Engineer: The target is an Fe-S protein from Roseateles, with this sequence: MTAPTALPADLDAPVTAENARRTPEGRVASPCINICKMHEPTALCRGCARTIPEIAGWSKSDDADRIRLLNLLPQRRALLAAHGALATEPPRG

The starting design is an 88-residue minibinder: SRFMLEKIANDIADLVKEDPEEAAVATALVLEERGEEGEEILVSAFKRKMSKGELERFKEDVEKFPPDIRKLVVPLLDRVIREVEAAS

Computed backbone of the complex, before any changes:
Amino acid sequence: MTAPTALPADLDAPVTAENARRTPEGRVASPCINICKMHEPTALCRGCARTIPEIAGWSKSDDADRIRLLNLLPQRRALLAAHGALATEPPRG
Amino acid sequence: SRFMLEKIANDIADLVKEDPEEAAVATALVLEERGEEGEEILVSAFKRKMSKGELERFKEDVEKFPPDIRKLVVPLLDRVIREVEAAS
């Protein structure tokens, strides 16, 4: 029951070859959550915390490069959250 | 710059086959961030790298995505399809 776009329960946990979420083809899954908004001061996507070149080049990345990128995201998410820009959850009512 | 943006656009066109949803998000982000320059480079890359049939299939996928993505990406794809048709 692995959805290719589902977020992991613990986004800040270290990602390894053993624990990485994978697509049905067995590749390391992207962290995309379908948010098309950038945070201009950091150049990071408000949803997945990648830069535009990193998103565009995902298909050309091997799993080792993908894991390396995923492990950069906790620091980036903390930065976005500090700016009030992180969009990982539905609006809180 | 322009060289970097061209590489991004080519990468997005390649991504369509593997993950059309992520390709649509990347397209929308480029359009939001780079405006007319982004549009022109995306159109050029999509014309060069995708057949009309592939473009139409991508458009069908995009029609199912959130409105913020559709509003940006569908008009771009309509333009690309129109220009591909005009060249044939």

How does it sit on the target?

Analyst: On binder helix 1, Ile8, Ile12 and Leu15 lie along target Ile52, Pro53, Ala56 and Ser59, while Asp11 and Asp14 pair with target Lys60. On helix 2, Glu22 reaches target Ser30 and Arg50, and Ala28 and Leu29 cover target Cys36, as does Ile69 from helix 5. All the structures and binding effects here come from computation, not measurement. Each mutant of the binder is compared with the reference, the best design so far.

Engineer: Binder Glu22 hydrogen-bonds to target Ser30, forms a salt bridge with Arg50 and touches Ile55. Would you expect E22I to loosen the binder's hold?

Analyst: Yes, the predicted hold loosens greatly. No reliable bound arrangement emerges, probably because isoleucine can supply neither the hydrogen bond nor the charge.

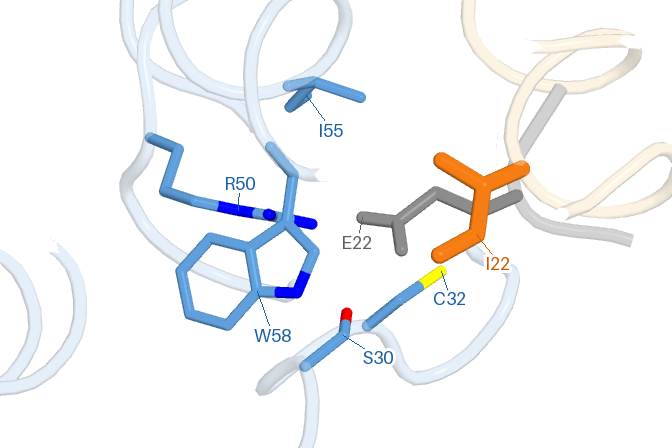
E22I is shown with the old side chain gray, the new one orange, and target Ser30, Arg50 and Ile55 blue. These views use one predicted model apiece and draw its polar contacts as dashes; only those that persist from model to model count as bonds in the text.

Engineer: E22R+D68P replaces the same glutamate along with binder Asp68, which grazes target Cys36. How does its affinity compare with the reference?

Analyst: It is predicted to fall far short, so the starting design stays. Its placement is uncertain too. Arginine would plausibly repel target Arg50, though the proline may share the blame.

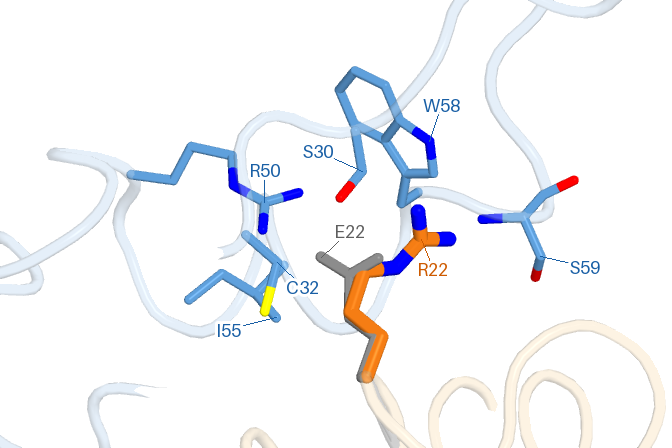
E22R is laid onto the earlier design's pose, near target Ser30, Arg50 and Ile55.

Engineer: Tell me whether E22D, shortening that partner of target Ser30 and Arg50, affects binding.

Analyst: It seems to: predicted binding improves, and this becomes the reference. Asp22 keeps the hydrogen bond, the salt bridge and the contact with target Ile55. Target Asn34 now meets binder Pro66 and Ile69 instead of Glu21. The shorter acid may let the binder settle more comfortably.

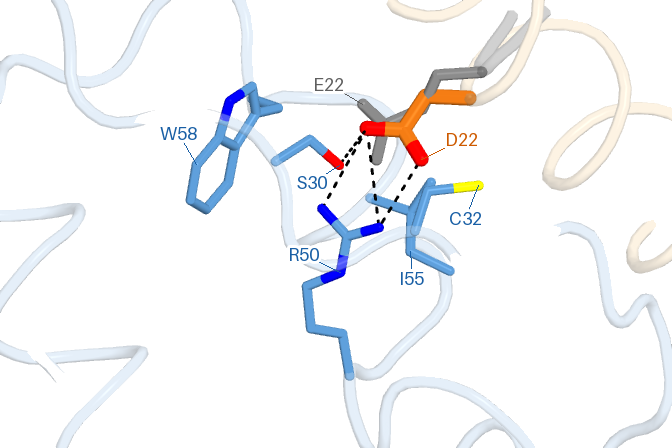
E22D appears beside target Ser30, Arg50 and Ile55.

Engineer: Binder Leu72 has no consistent contact with the target. Does L72K make the binder stickier?

Analyst: Yes, stickier in the prediction, and it is carried forward. The contacts do not explain why: Lys72 sits near the like charge of target Lys37, which also loses a salt bridge with binder Glu32.

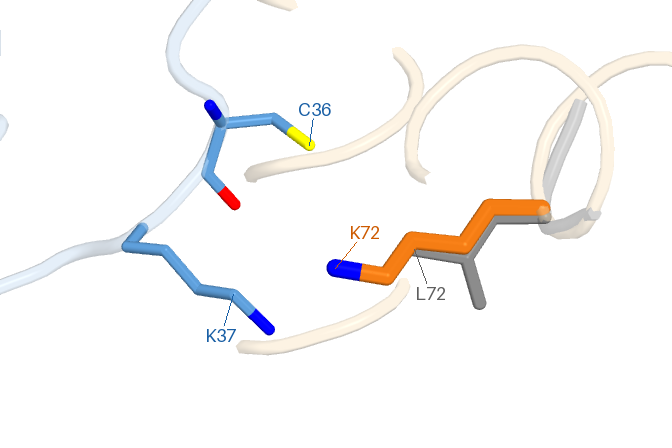
L72K is shown with target Cys36 and Lys37.

Engineer: Binder Leu29 nestles among target Cys36, Lys37, Met38 and Ile52. Is the effect of L29F on affinity positive, negative, or null?

Analyst: Strongly negative, as computed. Phenylalanine keeps those partners and adds target Cys45 and Ile55, but binder Ala28 comes away from target Cys36. The ring may be too bulky, propping helix 2 off the surface.

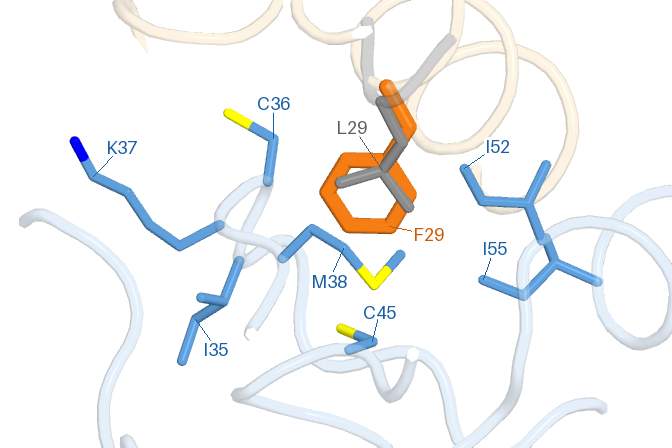
L29F sits among target Cys36, Lys37, Met38, Cys45, Ile52 and Ile55.

Engineer: Binder Asp22 bonds with target Ser30 and Arg50 and rests against Cys32 and Ile55. Would you expect D22V to loosen the hold?

Analyst: Yes, the modelled hold is far looser, with no dependable binding position. Valine is close to aspartate in size, which suggests that filling the space cannot replace the acid group.

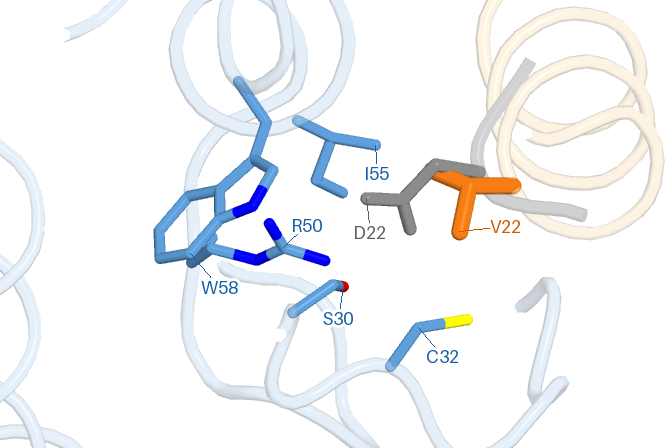
D22V is shown with target Ser30, Cys32, Arg50 and Ile55.

Engineer: Binder Asp14 forms a salt bridge with target Lys60, and binder Glu18 touches target Ser59. How does D14T+E18M compare with the reference?

Analyst: It falls short in predicted affinity. Met18 still touches target Ser59, while Thr14 only brushes it and loses Lys60. The missing salt bridge is a likely cost, but the two substitutions cannot be separated.

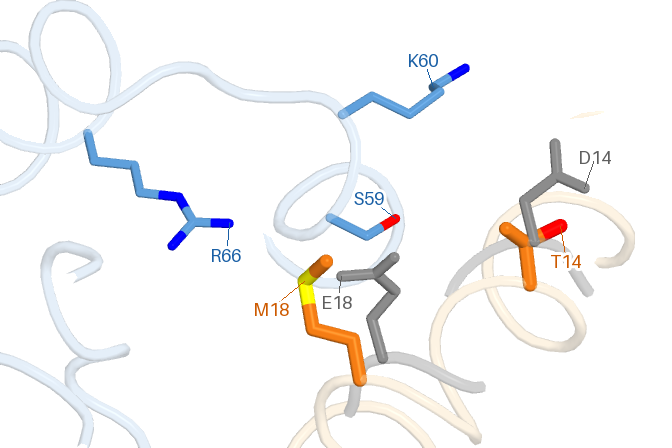
D14T+E18M appears near target Ser59, Lys60 and Arg66.

Engineer: Binder Leu15 lies against target Ala56 and Ser59, and binder Glu21 against target Asn34. Tell me whether L15Q+E21L affects binding.

Analyst: It seems to: computed binding weakens. Gln15 keeps its neighbours and hydrogen-bonds to the target backbone at Ile55, Ala56, Trp58 and Ser59, while Leu21 touches target Cys32 and Asn34. The new bonds may not repay the cost of taking an amide out of water, though either substitution could be responsible.

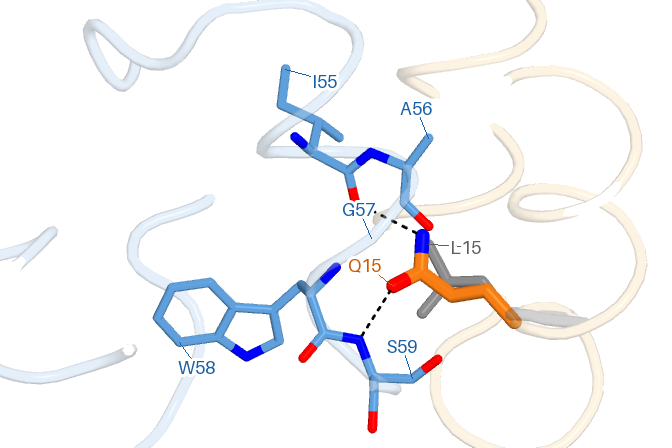
L15Q faces the target stretch from Ile55 to Ser59.

Engineer: Binder Val30 only skims target Ile52. Does V30W make the binder stickier?

Analyst: No, it is predicted to be about equally sticky, so valine stays. Tryptophan also just skims that isoleucine, suggesting that its extra bulk lies mostly outside the interface.

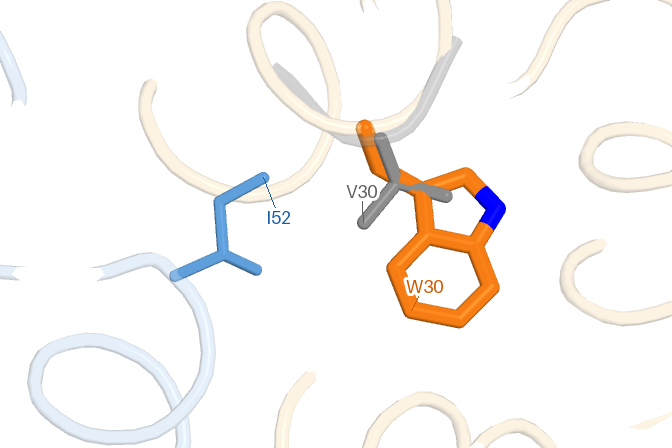
V30W is shown beside target Ile52.

Engineer: Binder Ile12 rests on target Ala56. Is the effect of I12Y positive, negative, or null?

Analyst: Negative by a wide margin in the prediction. The binder has no convincing placement, perhaps because a long aromatic side chain cannot fit where the two helices meet.

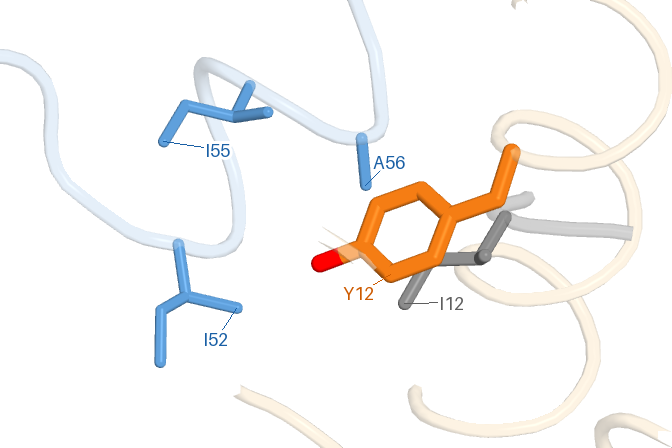
I12Y appears with target Ile52, Ile55 and Ala56.

Engineer: Binder Ala28 touches target Cys36. Would you expect A28L to loosen the hold?

Analyst: Yes, it is expected to loosen sharply. Leucine still touches that cysteine, but binder Val25 loses target Asn34. A small side chain probably lets helix 2 approach more closely.

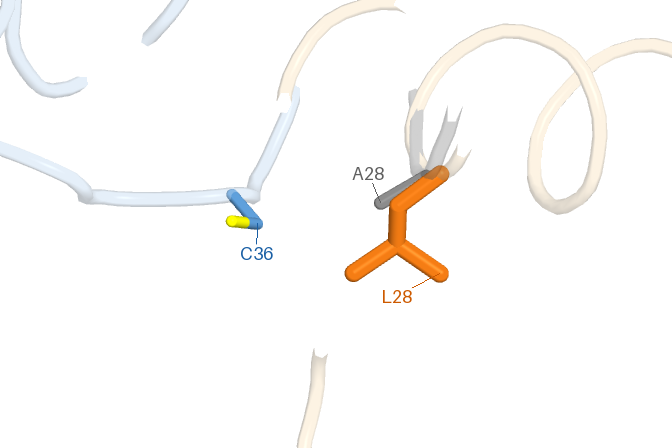
A28L is shown against target Cys36.

Engineer: Binder Asp11 touches target Ala56 and pairs with Lys60. I would like to know how D11Y compares with the reference.

Analyst: Its computed affinity falls far short. Tyrosine lies against target Ala56, Gly57 and Lys60, but the salt bridge is gone, and binder Leu15 loses target Ala56. Added surface apparently cannot make up for the charge pair.

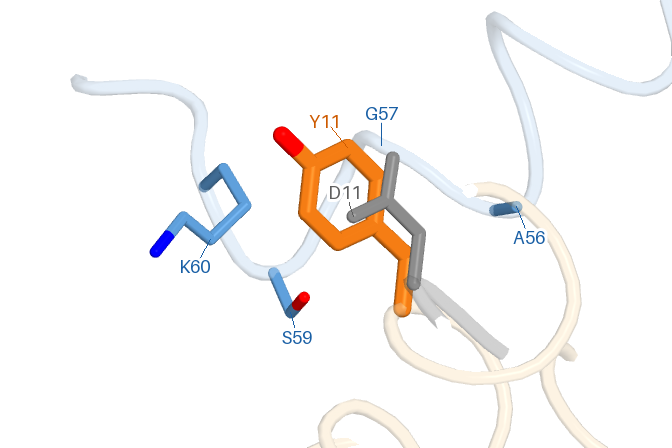
D11Y appears beside target Ala56, Gly57 and Lys60.

Engineer: Tell me whether D22I, replacing the acid that engages target Ser30 and Arg50, affects binding.

Analyst: It seems to: predicted binding weakens severely, and no trustworthy complex emerges. As with valine, the likely cause is that those polar target residues lose their partner.

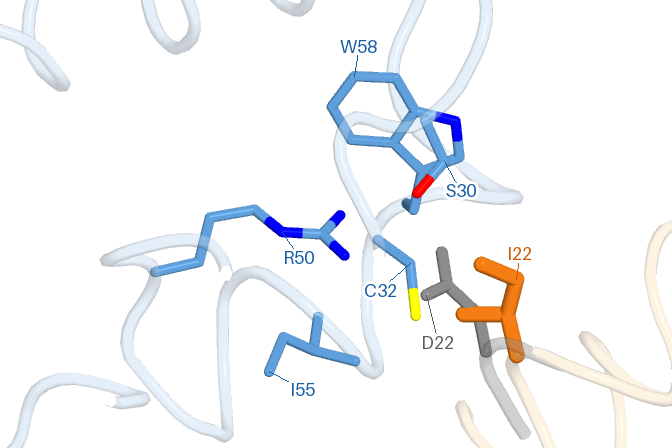
D22I is shown with target Ser30, Cys32, Arg50 and Ile55.

Engineer: Binder Glu33 touches target Met38 and Ile52, close to the like charge of Glu40, while binder Phe65, in a loop, makes no lasting contact. Does E33M+F65M make the binder stickier?

Analyst: Yes, stickier as modelled, and both substitutions enter the reference. Met33 lies against target Met38, Glu40 and Ile52, and Met65 reaches target Asn34. Relief of charge repulsion and the new loop contact could each help, so neither gets sole credit.

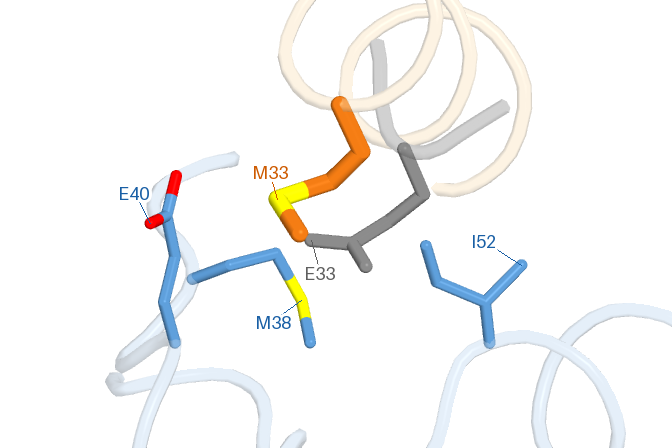
E33M sits near target Met38, Glu40 and Ile52.

Engineer: In this reference, binder Glu21 hydrogen-bonds to target Asn34. Is the effect of E21A positive, negative, or null?

Analyst: About null in the prediction, so glutamate stays. Alanine scarcely reaches target Cys32 and Asn34. The lost hydrogen bond seems to be worth little, perhaps because water can replace it.

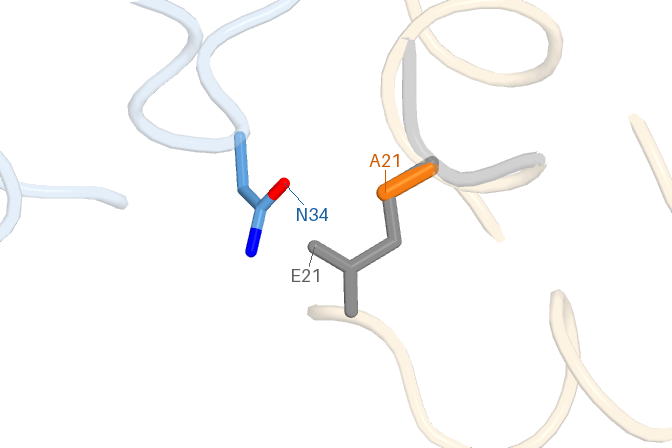
E21A is shown beside target Asn34.

Engineer: Binder Asp19, in a loop, hydrogen-bonds to target Ser30. Would you expect D19T to loosen the hold?

Analyst: No, it tightens the predicted hold and is kept. Threonine gives up that bond and only grazes target Trp58, so the contacts leave the gain unexplained.

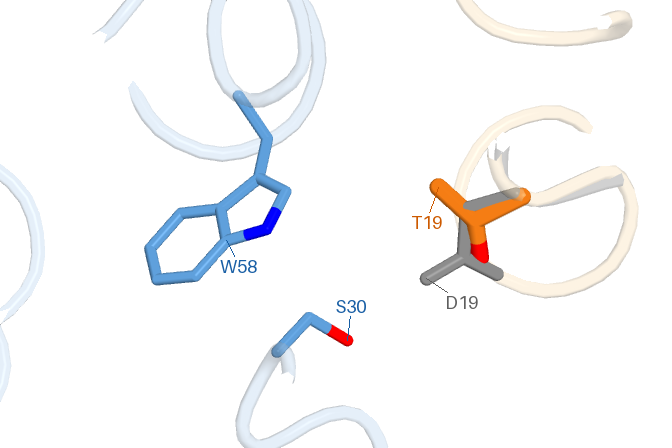
D19T appears with target Ser30 and Trp58.

Engineer: Binder Glu32 lightly brushes target Cys36, Lys37 and Met38. How does E32Q compare with the reference?

Analyst: It matches the reference closely in computed affinity and is not kept. Gln32 leans on target Met38 and hydrogen-bonds to its backbone, which may merely replace a bond to water.

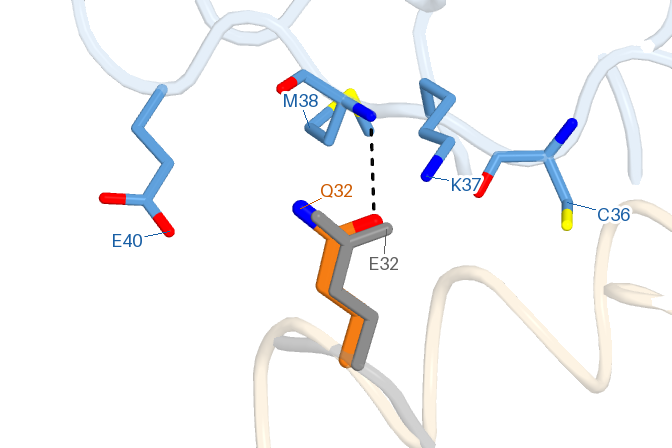
E32Q is shown with target Cys36, Lys37, Met38 and Glu40.

Engineer: Which design comes out best overall?

Analyst: The one carrying D19T+E22D+E33M+F65M+L72K, which is predicted to bind far better than the start, with a confidently modelled interface. Its sequence is: SRFMLEKIANDIADLVKETPEDAAVATALVLEMRGEEGEEILVSAFKRKMSKGELERFKEDVEKMPPDIRKKVVPLLDRVIREVEAAS

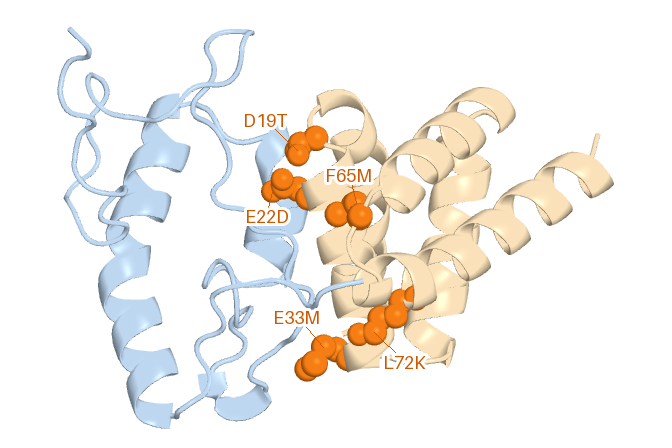
The whole final complex shows the target pale blue and the binder pale orange, with side chains that differ from the start as orange spheres.

Engineer: What does this target want from a binder?

Analyst: The predictions favor an acid at binder position 22, aspartate over glutamate, facing target Ser30 and Arg50. They also favor Asp11 opposite target Lys60 and, less certainly, Asp14.

For packing, they favor nonpolar side chains of modest size: Ile12 on target Ala56, Ala28 on target Cys36, and Leu29 in the target patch around Met38 and Ile52. Binder Leu15, Met33 and Met65 also look suitable, though that evidence comes from paired substitutions. Binder Thr19 and Lys72 are preferred for unclear reasons, while positions 21, 30 and 32 tolerate the changes tried.

They argue against removing the acid at binder position 11 or 22, and against adding bulk at 12, 28 or 29, even when the larger side chain touches more of the target.